# Side-chain swaps in a minibinder against a Spy/CpxP family chaperone

The target was a Spy/CpxP family protein refolding chaperone from Xanthomonadales.

Target sequence: MIRRSLLALTLVAGLTSAHHAVAGPFFNRVQAPSAQELGLDASQQAAWEQIQAQTLAFRKATLSSIEAELAETRVALADPDVDLRAIGADYQTIALTALMEQRQLRDQRLAFYDSLNPSQQAQVRGFLIQATEQAERALQAIAVLQGRD

Starting binder: SLARVIRELAKPFSPPVVIMLAAWLIDEDDDDDEPVDAVIDTVSGGKEVSEDDRRTLRRPLRGLFSVLYWL

A model of the two together, with the target as the first chain:
Amino acid sequence: MIRRSLLALTLVAGLTSAHHAVAGPFFNRVQAPSAQELGLDASQQAAWEQIQAQTLAFRKATLSSIEAELAETRVALADPDVDLRAIGADYQTIALTALMEQRQLRDQRLAFYDSLNPSQQAQVRGFLIQATEQAERALQAIAVLQGRD
Amino acid sequence: SLARVIRELAKPFSPPVVIMLAAWLIDEDDDDDEPVDAVIDTVSGGKEVSEDDRRTLRRPLRGLFSVLYWL
């Protein structure tokens, strides 16, 4: 159980002030390099576009499944005899299905990375290094917000 | 909207699961911050979060989503 307190908000404000000096508008983003920035050739760009199309399809299908399940949950909860364990199992199934599908897309993204030349790979790693540094800051800020300081 | 879905997912799922699902669903090229703000609301337990705190958290959270999505 995560504790919440007004002290956590005060401490986050202190960190926000220091971090705020660094986080100008141009630093609001952690974005993967574009095809143009990577210098992808036509074959590389076609492969990447296919992966992105599958990612979009995955996102749309997963979102639709979640929306359908939320609607069914609302109806089921109106029944005083509702089986909460059955509802929970449905959400667990959605999460596990999404994990499996995302793993397949991840494998395609990493195979695409393997097909890049060393200079292109270095650009992707540069982005991932930046994203990792930001992820560490996110975890620190979340801990402060939740009162762990 | 994705932001609404993320906030609804916070009811059956704990914050770590919501963060992972959001990382898979949020388009890293989309400038819309509303889904990221929904994650902030989730990790704050629904308490009011100042705009200054939101500004500080958005870029770090997008970095976390990128790590979870790519790796």

Nothing was tested at the bench, so every structure and binding outcome here is a computed prediction.

## 1. L25I

With L25I, the binder was predicted to be on par with the parent sequence, here the starting design. Leu25, in binder helix 2, packed against target Arg59 and Thr62, whereas isoleucine lay against Thr62 and Leu63. Either branched, nonpolar side chain apparently suited this patch, and leucine stayed.

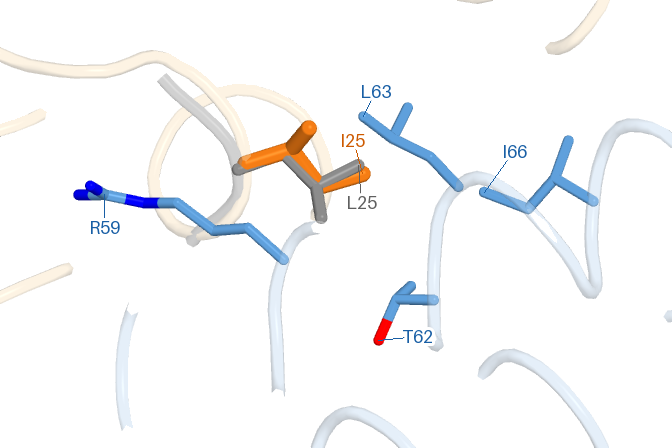
L25I beside target Arg59, Thr62, Leu63 and Ile66, with the old side chain gray, the new one orange and target residues blue. Throughout, dashed lines are the polar contacts of just the one model drawn; a bond that most other predictions lack is treated as absent in the text.

## 2. V17T

Modelled binding held steady with V17T. Neither valine nor threonine at this helix 2 position made lasting contact with the target, which probably explains why adding a hydroxyl mattered so little.

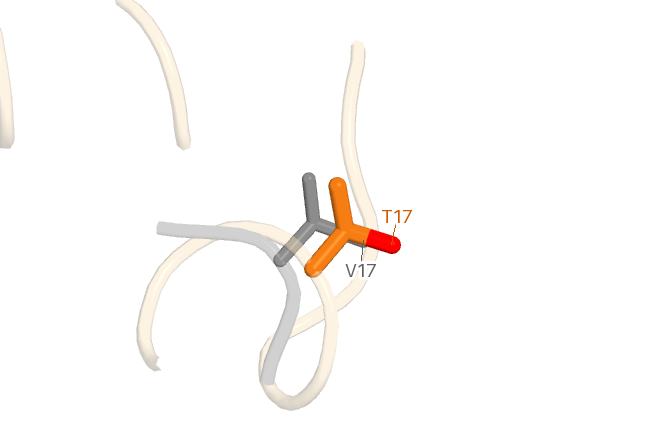
V17T, with no target residue near enough to draw.

## 3. G63R

The G63R candidate was expected to lose a great deal of affinity. Gly63, in binder helix 4, only grazed target Val30, Ala131, Gln134 and Ala135. Arginine pressed against the first three, and the binder shifted. Its Asp27 gained a salt bridge to target Arg4, but its Pro12, Phe13 and Arg59 came away from target Tyr91, Ala95 and Val30, respectively. There was probably too little room for a long side chain.

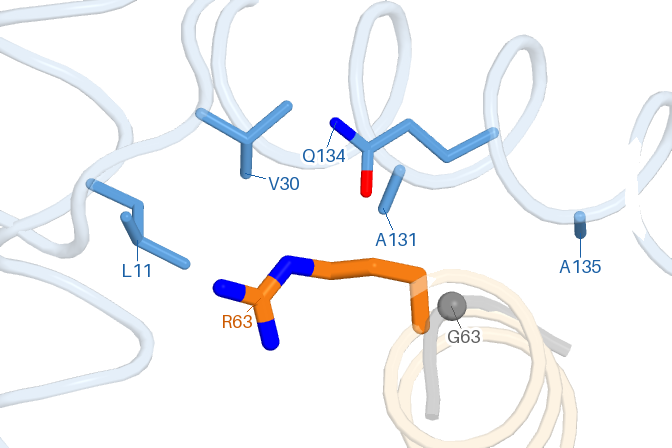
G63R among target Val30, Ala131, Gln134 and Ala135.

## 4. R4K

R4K left predicted binding comparable to the parent sequence. Arg4, in binder helix 1, formed a salt bridge with target Glu67, which lysine did not maintain despite its matching charge. Elsewhere, binder Trp70 picked up target Ala32. The bridge seemed dispensable, though the swap was not kept.

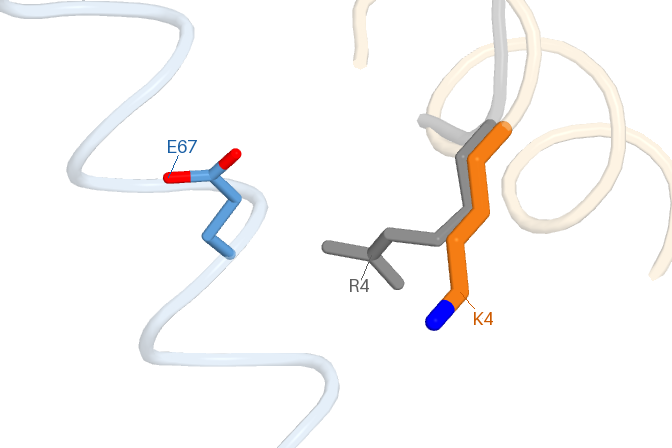
R4K next to target Glu67.

## 5. Y69N

Between Y69N and the parent sequence, the predicted advantage went to the candidate. Tyr69, in binder helix 4, packed against and hydrogen-bonded to target Thr55 and Arg109. Asparagine gave those interactions up but retained the backbone hydrogen bonds to target Gln102 and Arg109.

Lost contacts do not explain a gain, but a compact polar side chain may have fitted these polar surroundings more easily than a bulky ring. Y69N became part of the parent sequence.

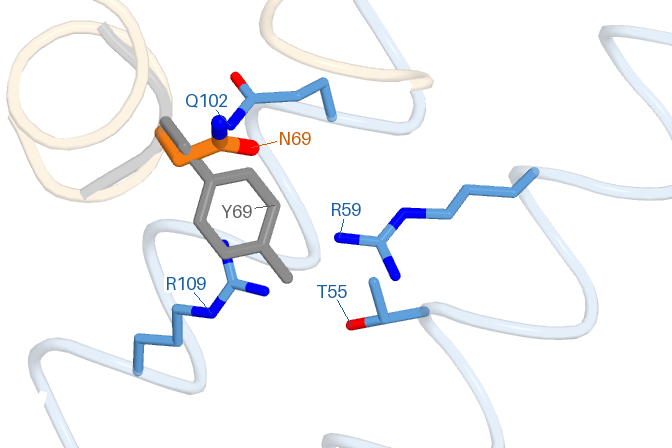
Y69N with target Thr55, Arg59, Gln102 and Arg109.

## 6. D31P

When D31P was applied, computed binding stayed flat. Asp31, in an acidic binder loop, paired with target Arg29, whereas proline merely brushed it. An exposed salt bridge competes with water and may have been worth little here.

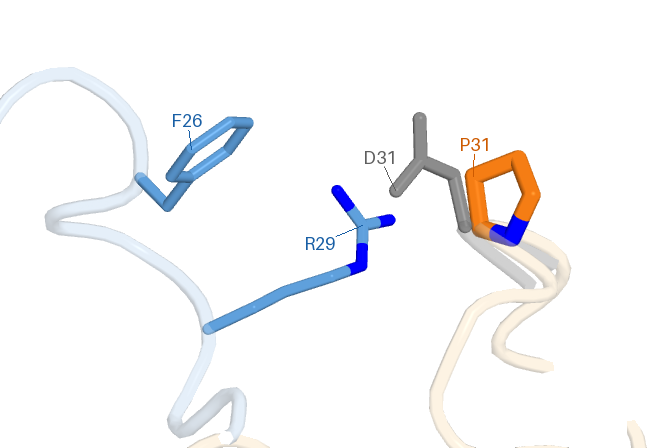
D31P near target Phe26 and Arg29.

## 7. P60Q

P60Q gave a binder that was likely about as good as the parent sequence. Glutamine rested on target Arg137 and Ala138, just as proline had from helix 4. Binder Val67 gained target Ala135, while binder Val43 lost its backbone hydrogen bond to target Gln146 and binder Leu57 left target Ala141. These changes may have roughly cancelled, and proline stayed.

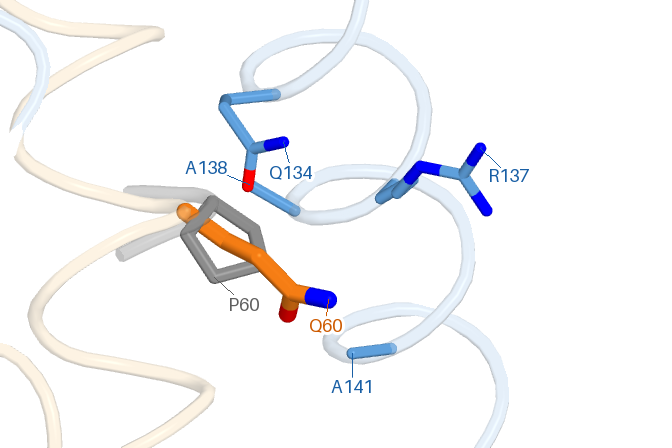
P60Q facing target Gln134, Arg137, Ala138 and Ala141.

## 8. D53I

Predicted binding barely moved with D53I. Asp53, in binder helix 4, made a salt bridge with target Arg148, while isoleucine found no stable partner. This charge pair, near the target's C-terminus, apparently contributed little.

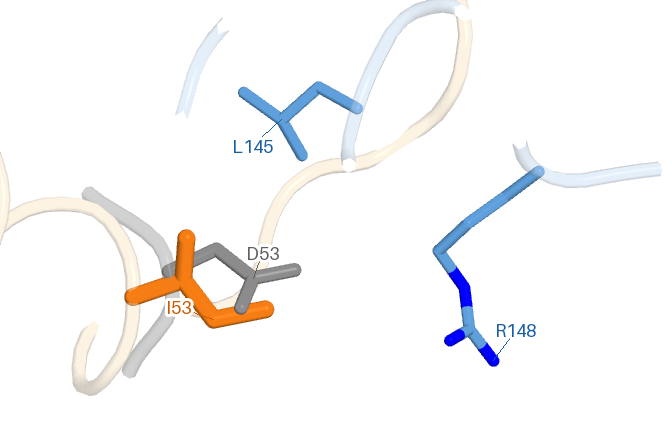
D53I near target Leu145 and Arg148.

## 9. I19L

The I19L candidate was expected to keep the affinity of the parent sequence. Ile19, in binder helix 2, only skimmed target Ile142, and leucine made no persistent contact. There was presumably little at stake in either shape.

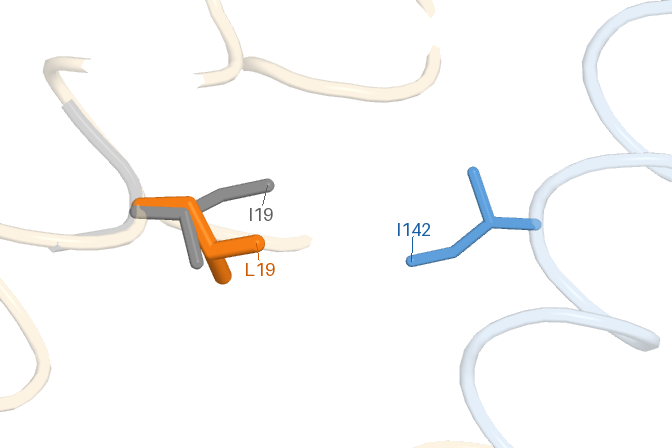
I19L beside target Ile142.

## 10. L25R

L25R sharply reduced modelled binding. Arginine lost leucine's packing against target Arg59 and Thr62 and found no replacement. The binder moved, and its Val5 came off target Leu63, Ile66 and Glu67. New packing from binder Trp24 onto target Arg59 and Thr62, and from binder Glu28 onto target Leu56, did not compensate.

Since isoleucine had been tolerated, the likely problem was putting a long, positive side chain into a packing site beside a target arginine.

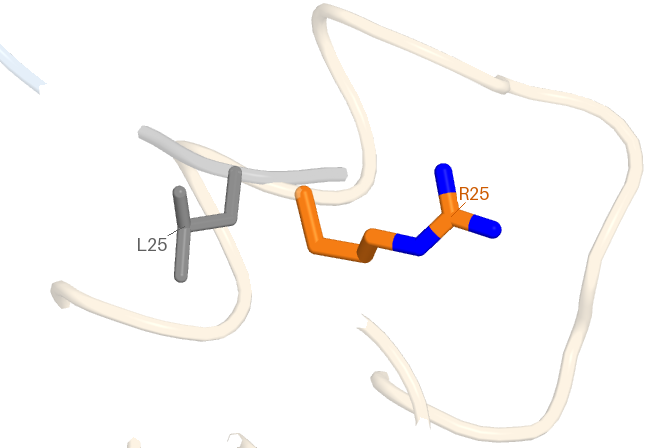
L25R, with the old binder laid onto the new pose and no target residue near enough to draw.

## 11. L68K

Against L68K, the parent sequence held a large predicted advantage. Leu68, in binder helix 4, made only glancing contact with target Gln102. Lysine gained a backbone hydrogen bond to that residue, but binder Asn69 lost its own. Binder Pro12 and Phe13 also parted from target Tyr91 and Ala95, although binder Glu28 formed a salt bridge with target Arg59.

A positive charge near target Arg103 may have been unwelcome, or leucine may have supported the binder's own fold.

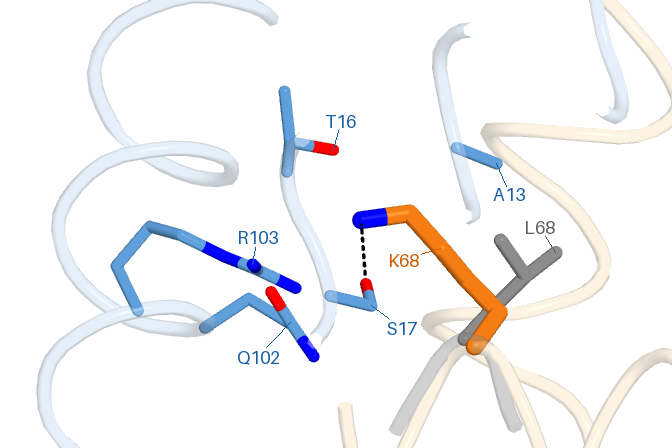
L68K near target Gln102 and Arg103, with target Ala13, Thr16 and Ser17 also drawn.

## 12. G63V

With G63V in place, computed binding fell steeply. Valine packed against target Ala131 and Gln134, which glycine had hardly touched. However, binder Arg59 lost target Asn28 and Gln134, and binder Pro60 lost target Arg137. Both charged arginine and nonpolar valine had now fared badly here, which suggested that bulk kept helix 4 from seating closely.

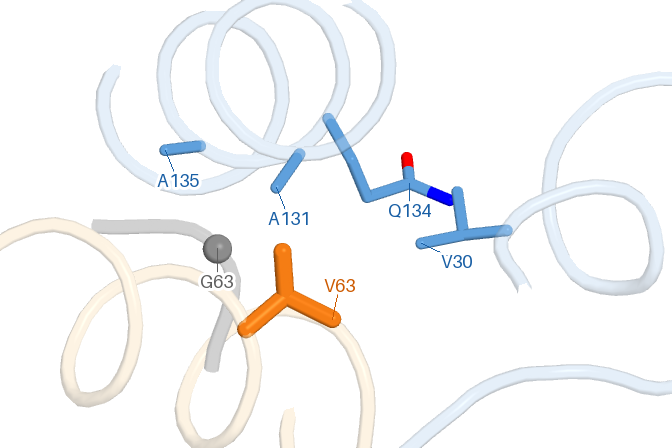
G63V among target Val30, Ala131, Gln134 and Ala135.

## 13. D53Q

D53Q was likely a match for the parent sequence in binding. Neutral glutamine gave up the salt bridge to target Arg148 and just reached target Leu145. Together with D53I, this implied that the position did not need a charge.

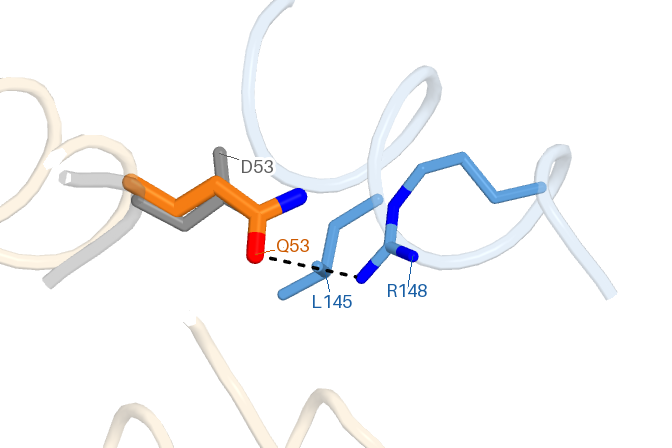
D53Q near target Leu145 and Arg148.

## 14. D29V

Modelled binding was essentially unchanged by D29V. Asp29, in the binder's acidic loop, lightly touched target Gln31, and valine settled against nothing. So marginal a contact was probably cheap to lose.

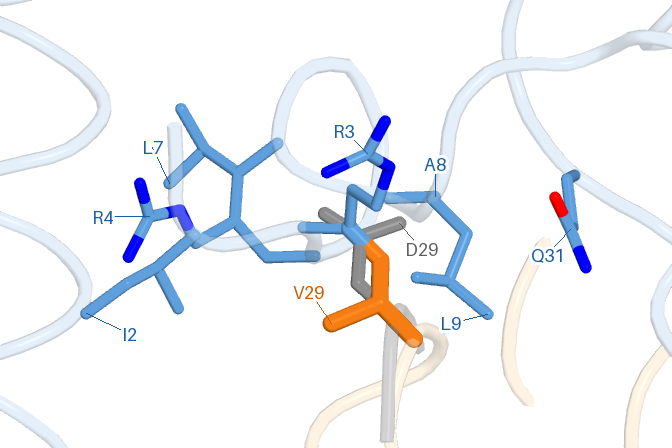
D29V with target Gln31 and N-terminal target residues including Arg3, Arg4 and Leu7.

## 15. W24F

The W24F candidate was predicted to gain affinity. Like tryptophan, phenylalanine at this helix 2 position packed against target Phe58, Ala98, Leu99 and Gln102, with a backbone hydrogen bond to target Arg59. In addition, binder Met20 now reached target Leu99.

The smaller ring may have filled this largely hydrophobic site while letting the helix settle closer. W24F joined Y69N in the parent sequence.

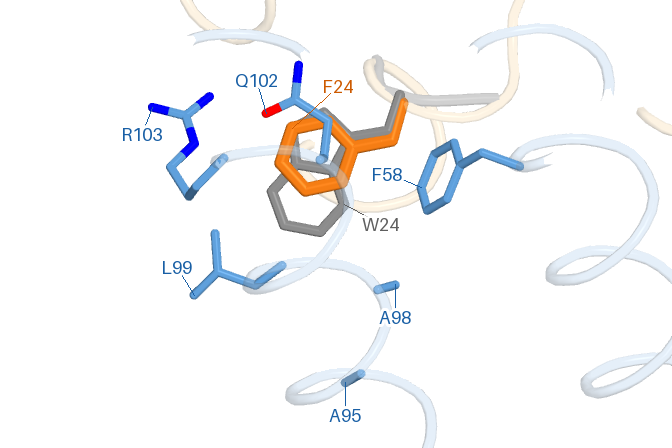
W24F among target Phe58, Ala95, Ala98, Leu99, Gln102 and Arg103.

## 16. P12F

P12F and the parent sequence tied in predicted binding. Pro12, in the loop after binder helix 1, lay against target Tyr91. Phenylalanine kept that contact and added target Leu70 and Thr73, while binder Lys47 gained a salt bridge to target Asp149. The contacts do not explain why this brought no benefit, and proline stayed.

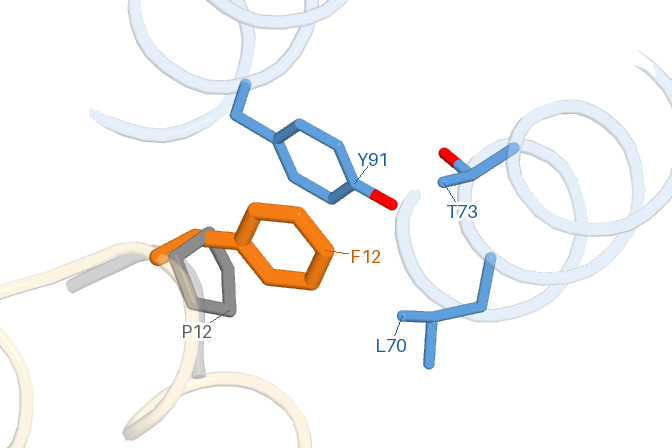
P12F against target Leu70, Thr73 and Tyr91.

## What this target wants from a binder

The best design carried W24F+Y69N and was predicted to bind far better than the starting one, with a confidently modelled interface.

Final binder: SLARVIRELAKPFSPPVVIMLAAFLIDEDDDDDEPVDAVIDTVSGGKEVSEDDRRTLRRPLRGLFSVLNWL

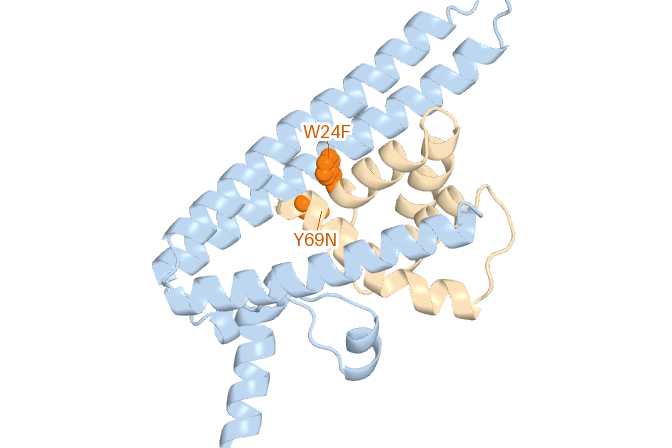
The final complex, with the target pale blue, the binder pale orange and the side chains changed by W24F+Y69N as orange spheres.

The predictions favored nonpolar packing from binder helices 1 and 2 and the loop between them. Val5 and Leu9 covered the patch around target Ile66, and Pro12 and Phe13 met target Tyr91. Binder position 24 did better with phenylalanine than tryptophan against target Phe58 and Leu99, and position 25 suited leucine or isoleucine.

Along binder helix 4, the predictions favored glycine at 63, leucine over lysine at 68, and asparagine over tyrosine at 69, which hydrogen-bonded to target Gln102 and, through the backbone, Arg109. Binder Leu64 and Val67 packed along the target stretch from Ala131 to Ala138, and binder Trp70 sat among target Trp48, Val124, Phe127 and Leu128. Those three binder positions were never varied, so their importance is inferred from contacts alone.

The swaps to avoid, by these predictions, were added bulk at binder position 63 and positive charge at 25 or 68. The salt bridges from binder positions 4, 31 and 53 were each expendable, and extra contacts alone did not reliably improve predicted binding.